Client: The target is a DsrE family protein from Sulfoacidibacillus.

Target sequence: MGNTTNSKGKMGIMIVSKDEQRVKVALSLALHIQEAPEQDGVSHLEVYLFAEATDLIDHASDEIKQMISELISRGVMVGACKNLVDAYHVHEKAIALNLQVSGANATLGRWANEHYVTLSF

Starting minibinder: SSEEEQLLILRRNILLSLEKAKNEKELKRALRNQIRTQIPGEYRIITEEEVDRVLEKVREEVKGDKEKLKIVEKIRKFMKEEIKKEREKQ

Folding the sequences together gives this model.
């Protein structure tokens, strides 16, 4: 086995709850994973808002918005389900938060096909 | 989301990275991740033309700040090099 330090894994974090404490844990974990030392890091990290977490687009506290902004500033894709964004009527708010609005089938399909490790909150 | 919305998001992400990155290494890491996008319905590498179009809008946002204007040109070169690297992997 060679010294292939560049073959690090990929991670997807799906947030399905609107419970503030659980959401903060998920976002804090994402930030720590993104900041991990080179030997402990991942090559790619995505966060996806789904199910009840879609409510955060309209109702997130300032602290949660700041955590999302920080992740995005570091190049982490933070996505949201197109159908739910439409159903919640929050498309403009999602764009204002710089979220990638996409279909859940496309996101989960990509995660499966590219062998992401996934966590759900 | 339309192509225009995705390029708007990219513009805003670049501006956010410019504001928050603590150093050049951090900025480059964020930008490397941003050359992949979902437009529309396809996860793909953005084009050099899309980079130029987005960065013209970024330049408008930072016009009065000579330091940031210089950084925008460095960003242009860096993103185009990353796009070329990703194309060569295919």
């Amino acid at each position: 086995m060679g010294n292939t330090t560049n073959s690090k894994g990929k991670m997807g974090i799906m947030i399905v709850s609107k419970d503030e404490q659980r959401v903060k844990v998920a976002l804090s974990l994402a930030l720590h994973i993104q900041e991990a030392p080179e030997q402990d890091g991942v090559s790619h990290l995505e966060v996806y808002l789904f199910a009840e977490a879609t409510d955060l687009i309209d109702h997130a506290s300032d602290e949660i918005k700041q955590m999302i902004s920080e992740l995005i500033s570091r190049g982490v894709m933070v996505g949201a389900c197109k159908n739910l964004v439409d159903a919640y009527h929050v498309h403009e708010k999602a764009i204002a938060l710089n979220l990638q609005v996409s279909g859940a089938n496309a996101t989960l399909g990509r995660w499966a096909n590219e062998h992401y490790v996934t966590l759900s909150f | 989301s339309s192509e225009e919305e995705q390029l708007l998001i990219l513009r805003r992400n670049i501006l956010l990275s410019l504001e928050k990155a603590k150093n050049e290494k951090e900025l480059k890491r964020a930008l490397r991740n941003q050359i992949r996008t979902q437009i529309p319905g396809e996860y793909r590498i953005i084009t050099e033309e899309e980079v130029d179009r987005v960065l013209e809008k970024v330049r408008e946002e930072v016009k009065g700040d000579k330091e940031k204007l210089k950084i925008v040109e460095k960003i242009r070169k860096f993103m185009k090099e990353e796009i070329k690297k990703e194309r060569e992997k295919q």

Consultant: All structures and binding effects here are computational predictions, with no experimental measurement behind them.

Client: What does Y43V do in the binder?

Consultant: Predicted affinity decreases. Y43 sits in a binder loop and rests against the target's R110, which the shorter valine only grazes. Other contacts appear, including a salt bridge from binder R36 to target E114, but they apparently cannot replace a broad ring lying against an arginine. The starting design remains the baseline.

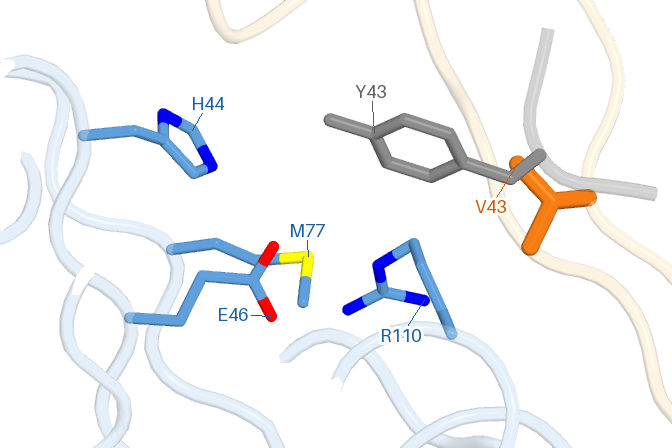
Y43V near target H44, E46, M77 and R110, with the old side chain in gray, the new one in orange and target residues in blue. In every panel, a dashed line is a polar contact in that particular model; the text goes by what most predictions agree on, which may be fewer bonds.

Client: What about P40N, in the binder's second helix?

Consultant: That design is predicted to bind more tightly. Neither proline nor asparagine holds a lasting contact with the target in this model, although the hydrogen bond to target Q100 passes from binder Q6 to T37. Asparagine restores a backbone NH and allows more freedom than proline, which may help the helix end settle, but the contacts give no direct explanation. P40N joins the baseline.

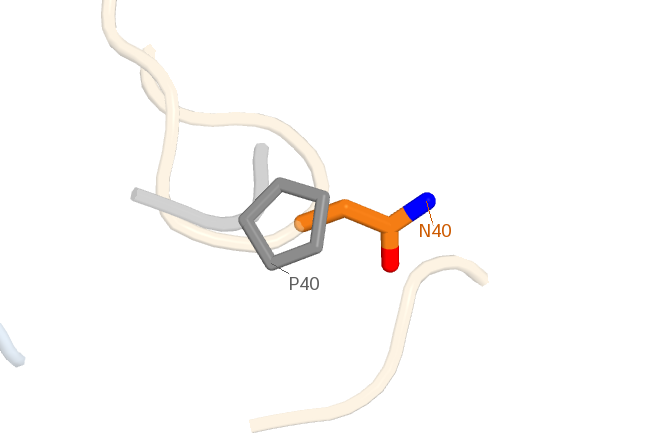
P40N, with no target residue near enough to be drawn.

Client: And Q38L, in the same helix?

Consultant: It brings a predicted loss. Binder Q38 hydrogen-bonds to the backbone of target V101 and lies against S102. Leucine has no amide for that bond and keeps neither contact. Other contacts rearrange too, with binder T37 losing its bond to target Q100. A polar side chain seems better suited to this stretch of target strand, so Q38 stays.

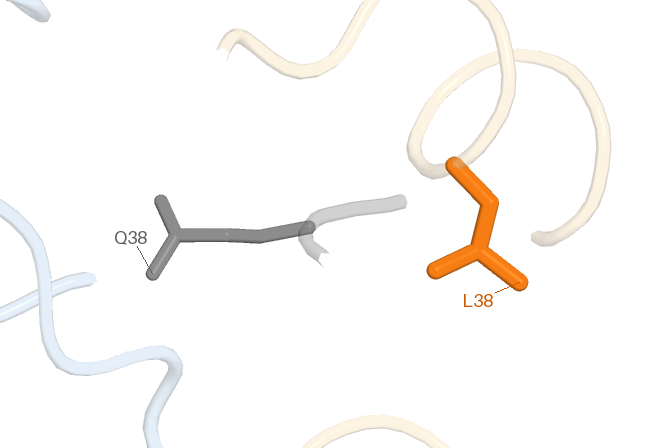
Q38L, with the old binder laid onto the new pose and no target residue within drawing range.

Client: How does I9K fare in the first helix?

Consultant: Predicted affinity decreases sharply. Binder I9 nestles against target N98, whereas the lysine design has no reliable bound arrangement, so I cannot describe its contacts. Possibly a long, charged side chain is costly to enclose where a compact hydrophobic one fits. The baseline keeps I9.

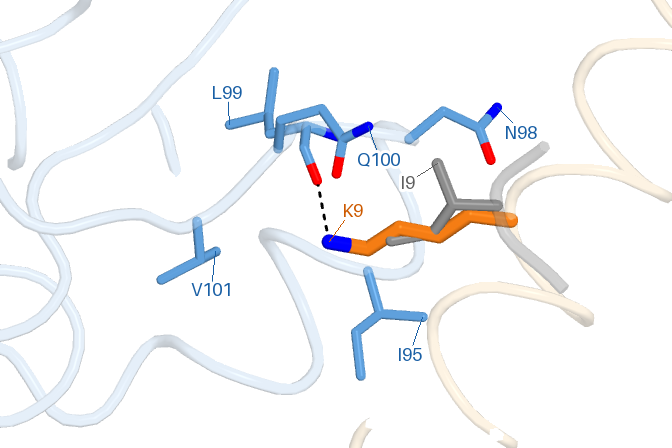
I9K beside target I95, N98, L99, Q100 and V101.

Client: What happens with R12Y, one turn along?

Consultant: The predicted loss is large. Binder R12 hydrogen-bonds to the backbone of target I95 and A96, and both bonds to and leans on N98. With tyrosine, the placement of the binder becomes uncertain. Arginine offers several hydrogen-bond donors on a flexible arm, which a rigid ring with one hydroxyl probably cannot imitate. R12 is retained.

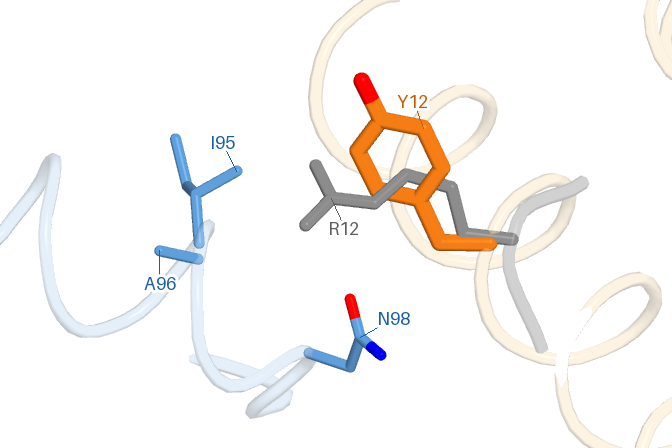
R12Y next to target I95, A96 and N98.

Client: And E42Y, in the loop after the second helix?

Consultant: Predicted affinity increases. The binder's glutamate has no persistent partner, while tyrosine lies against target Q100. The binder also shifts: its Q34 bonds to the backbone of target I72, and its K20 and T37 meet target S69 and M77. In exchange, binder E5 leaves target H91 and I9 leaves N98. The benefit may come from the ring's added surface, the new seating or both. E42Y is carried forward.

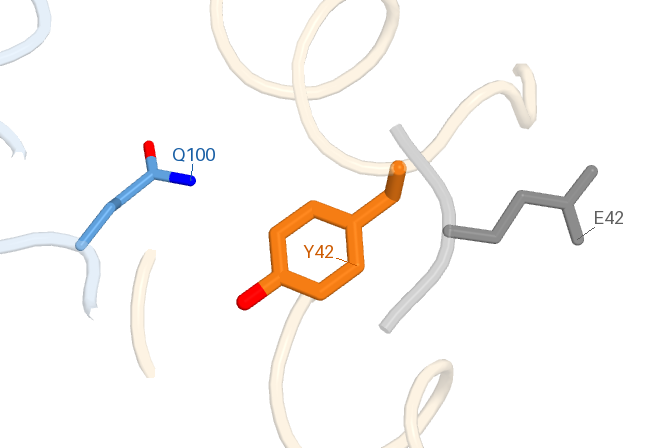
E42Y alongside target Q100.

Client: What comes of combining R12Y/K20R/R29E?

Consultant: This design is predicted to bind far more weakly, and it sits differently. Binder Y12 only brushes target N98, without arginine's hydrogen bonds. R20 keeps lysine's contact with target S73 but not with S69 or E70. E29 touches target G75 but loses the bond to the backbone of target Q34, for which glutamate has no side-chain donor. Binder K22 also comes near target R74, a like charge. R12Y is a suspect given its result alone, but the individual shares are unknown here. None of these swaps is kept.

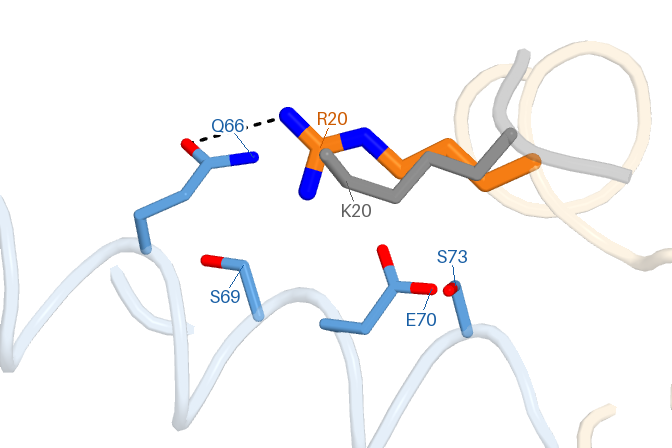
K20R, one swap in this design, with target Q66, S69, E70 and S73.

Client: How about K28L/E50F/V51L?

Consultant: Together they give a predicted gain. Binder position 28 is in the second helix and 50 and 51 are in the third, and none holds a contact with the target before or after. Elsewhere, binder Y42 gains packing against target A106, and binder R44 forms a salt bridge with target E114. Larger hydrophobic surfaces might steady the binder's fold and position that loop, but this is an inference, and no single swap can take the credit. All three enter the baseline.

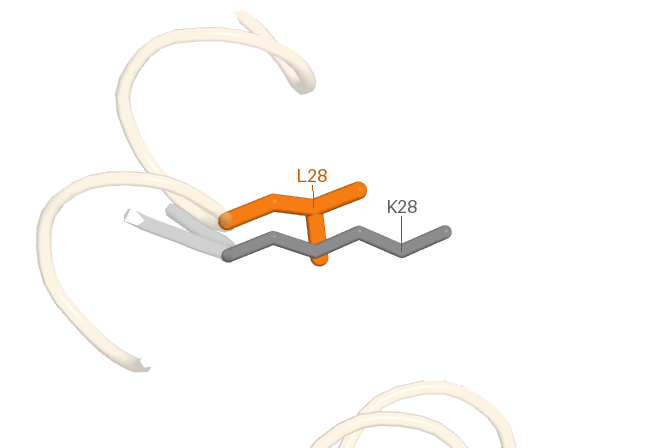
K28L, one swap in this design, with no target residue close enough to show.

Client: What does E81K do in the fourth helix?

Consultant: Predicted affinity is essentially unchanged. Neither side chain at this binder position engages the target, which probably explains why reversing the charge matters so little. The baseline keeps E81.

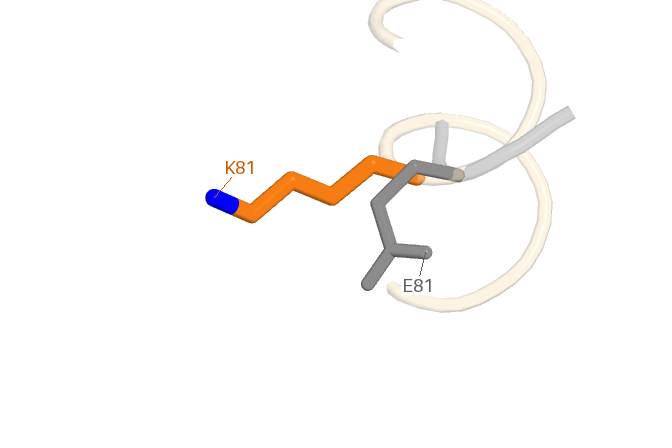
E81K, with no target residue near enough to appear.

Client: And K20L, back in the first helix?

Consultant: The design is predicted to bind about as tightly as the baseline. Binder K20 hydrogen-bonds to target Q66 and lies along S69 and S73. Leucine keeps only the S73 contact, while binder T37 picks up target H44. The lysine's charged tip therefore looks dispensable, or its loss is offset. With no advantage to the swap, K20 stays.

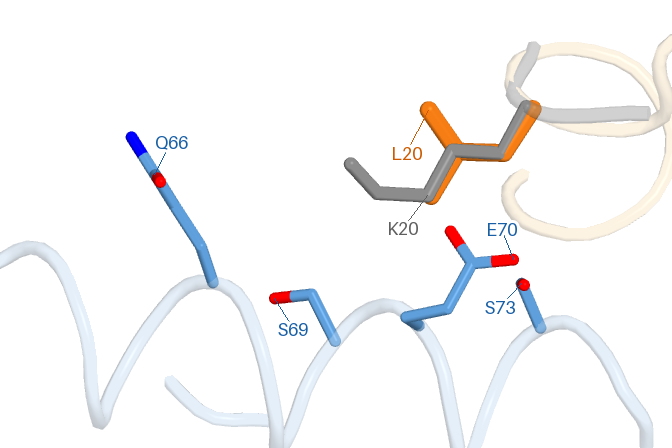
K20L facing target Q66, S69, E70 and S73.

Client: What is the result for Q34M/R36K/Y42G?

Consultant: Predicted affinity decreases, and the binder adopts a different pose. Binder Q34 bonds to the backbone of target I72 and rests on G75, whereas methionine merely skims N98. Position 36 trades glancing contacts with target S43 and H44 for one with Q100. Glycine at 42 gives up tyrosine's packing on target S102 and A106. Losing the amide or the ring could each matter, but this design cannot separate them. The baseline stands.

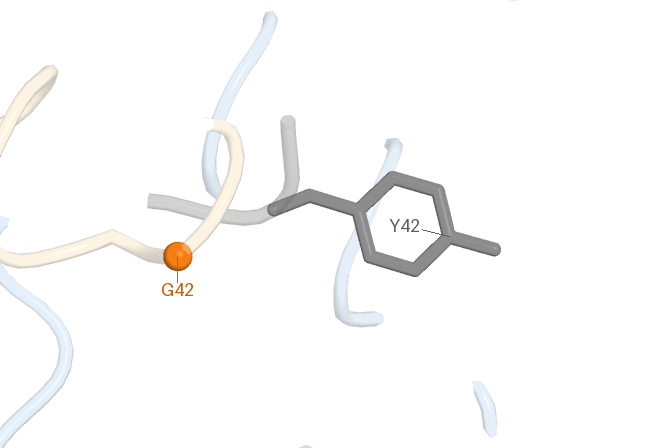
Y42G, one swap in this design, with the old binder laid onto the new pose and no target residue close enough to draw.

Client: What about R12L?

Consultant: It is predicted to bind much more weakly. Binder R12 bonds to and packs against target N98, while leucine hardly reaches N98 or I95. Binder K20 gains a salt bridge with target E70, but R29 loses its bond to the backbone of target A36. Taken with R12Y, this suggests that the site needs arginine's reach and hydrogen bonding more than hydrophobic bulk. R12 stays.

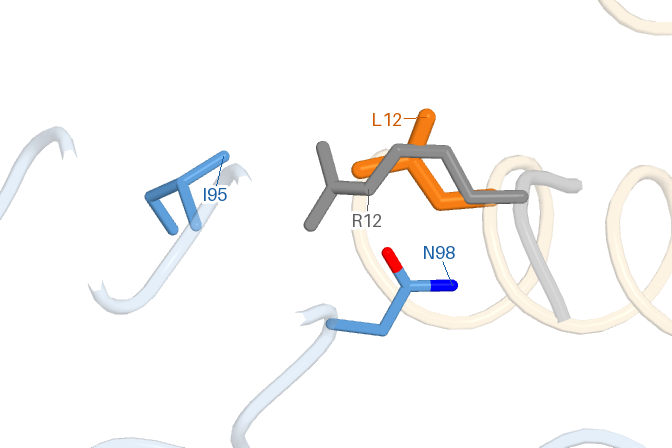
R12L beside target I95 and N98.

Client: And A30I, in the second helix?

Consultant: There is a large predicted loss. Binder A30 sits against target R74, and with isoleucine no dependable complex emerges. The likely reason is crowding, as a branched side chain may not fit where a methyl group lets the helix approach closely. Alanine is kept.

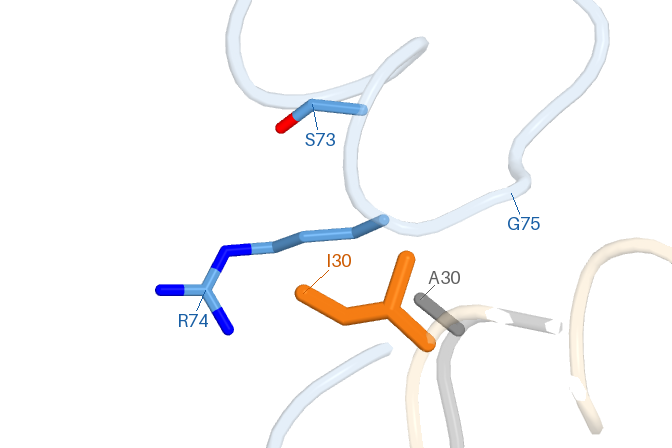
A30I by target S73, R74 and G75.

Client: How does L16A turn out?

Consultant: Predicted affinity decreases steeply. L16, in the binder's first helix, packs against target I72 and S73. Alanine reaches only S73, the binder shifts, and its K20 loses contact with target S69. Shortening the side chain probably leaves the hydrophobic I72 poorly covered. The baseline retains L16.

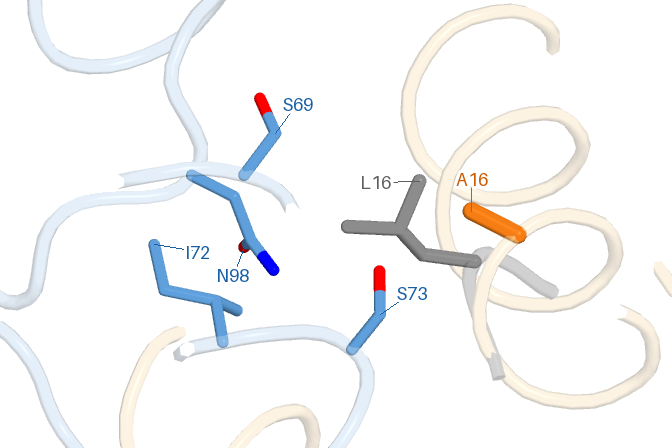
L16A with target S69, I72, S73 and N98.

Client: And L16F at the same position?

Consultant: That also gives a large predicted loss. The phenylalanine lies against target S69 and S73 but misses I72, and a new contact between binder R29 and target E35 does not compensate. Both the smaller and the larger replacement lose I72, so leucine's particular shape seems to be what counts. L16 remains.

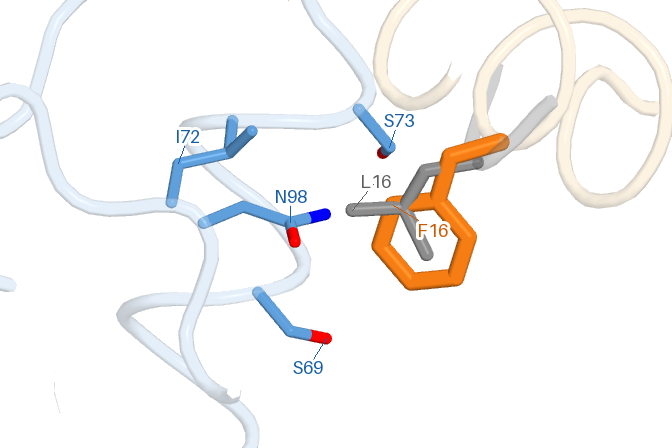
L16F with target S69, I72, S73 and N98.

Client: What does N33H/R36Y/K89T do?

Consultant: The design is predicted to bind far more weakly. In the binder's second helix, H33 keeps asparagine's contact with target G75 and adds H44, but loses the hydrogen bond to the R74 backbone. Y36 bonds to target K10 and packs on H44, where arginine has only a light touch on S43 and H44. Position 89, in the fourth helix, engages nothing either way.

Binder E5 and K20 gain polar contacts with target H91 and E70, but binder R29, T37 and N40 lose their bonds to target A36, G75 and K10. The new rings may disturb the second helix's hydrogen-bond network, though no swap is isolated. The baseline is unchanged.

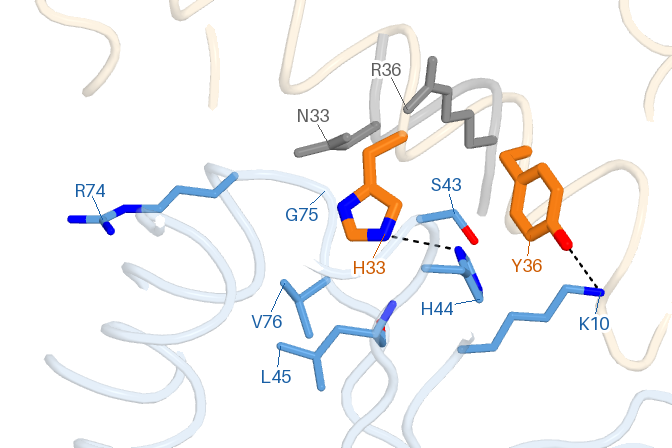
N33H and R36Y among target K10, S43, H44, R74 and G75.

Client: Which design is best overall?

Consultant: The one carrying K28L/P40N/E42Y/E50F/V51L. It has a large predicted gain over the start and a confidently modelled interface.

Final sequence: SSEEEQLLILRRNILLSLEKAKNEKELLRALRNQIRTQINGYYRIITEEFLDRVLEKVREEVKGDKEKLKIVEKIRKFMKEEIKKEREKQ

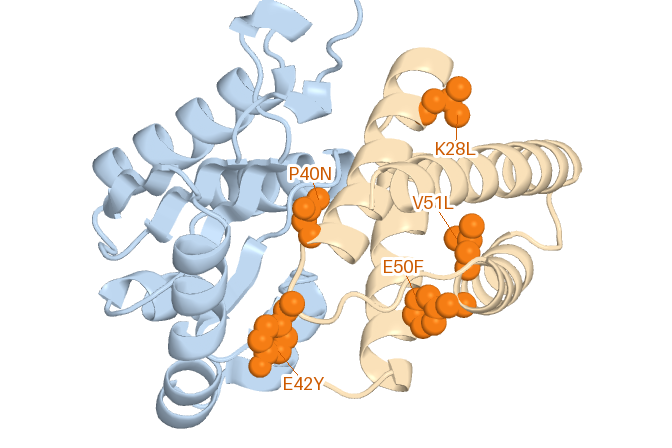
The whole final complex, with the target in pale blue, the binder in pale orange and side chains that differ from the start as orange spheres.

Client: So what does this target want from a binder?

Consultant: In the first helix, the predictions favor a compact hydrophobic residue at 9, near target Q100, arginine at 12 for target N98, and leucine at 16 against target I72 and S73. Position 20 accepts lysine or leucine.

In the second helix, they favor a small residue at 30, against target R74, and glutamine over leucine at 38. Around these, the final model uses the polar binder residues R29, N33, Q34 and T37 to bond to target backbone, with N40 reaching target K10. Their individual contributions are less certain.

In the following loop, tyrosines are favored at 42, which ends up on target S102 and A106, and at 43, while binder R44 pairs with target E114. Away from the interface, the hydrophobic set at 28, 50 and 51 is favored as a group.

The predictions argue against lysine at 9, tyrosine or leucine at 12, shrinking or enlarging 16, bulk at 30, and trading the second helix's hydrogen bonds for extra packing.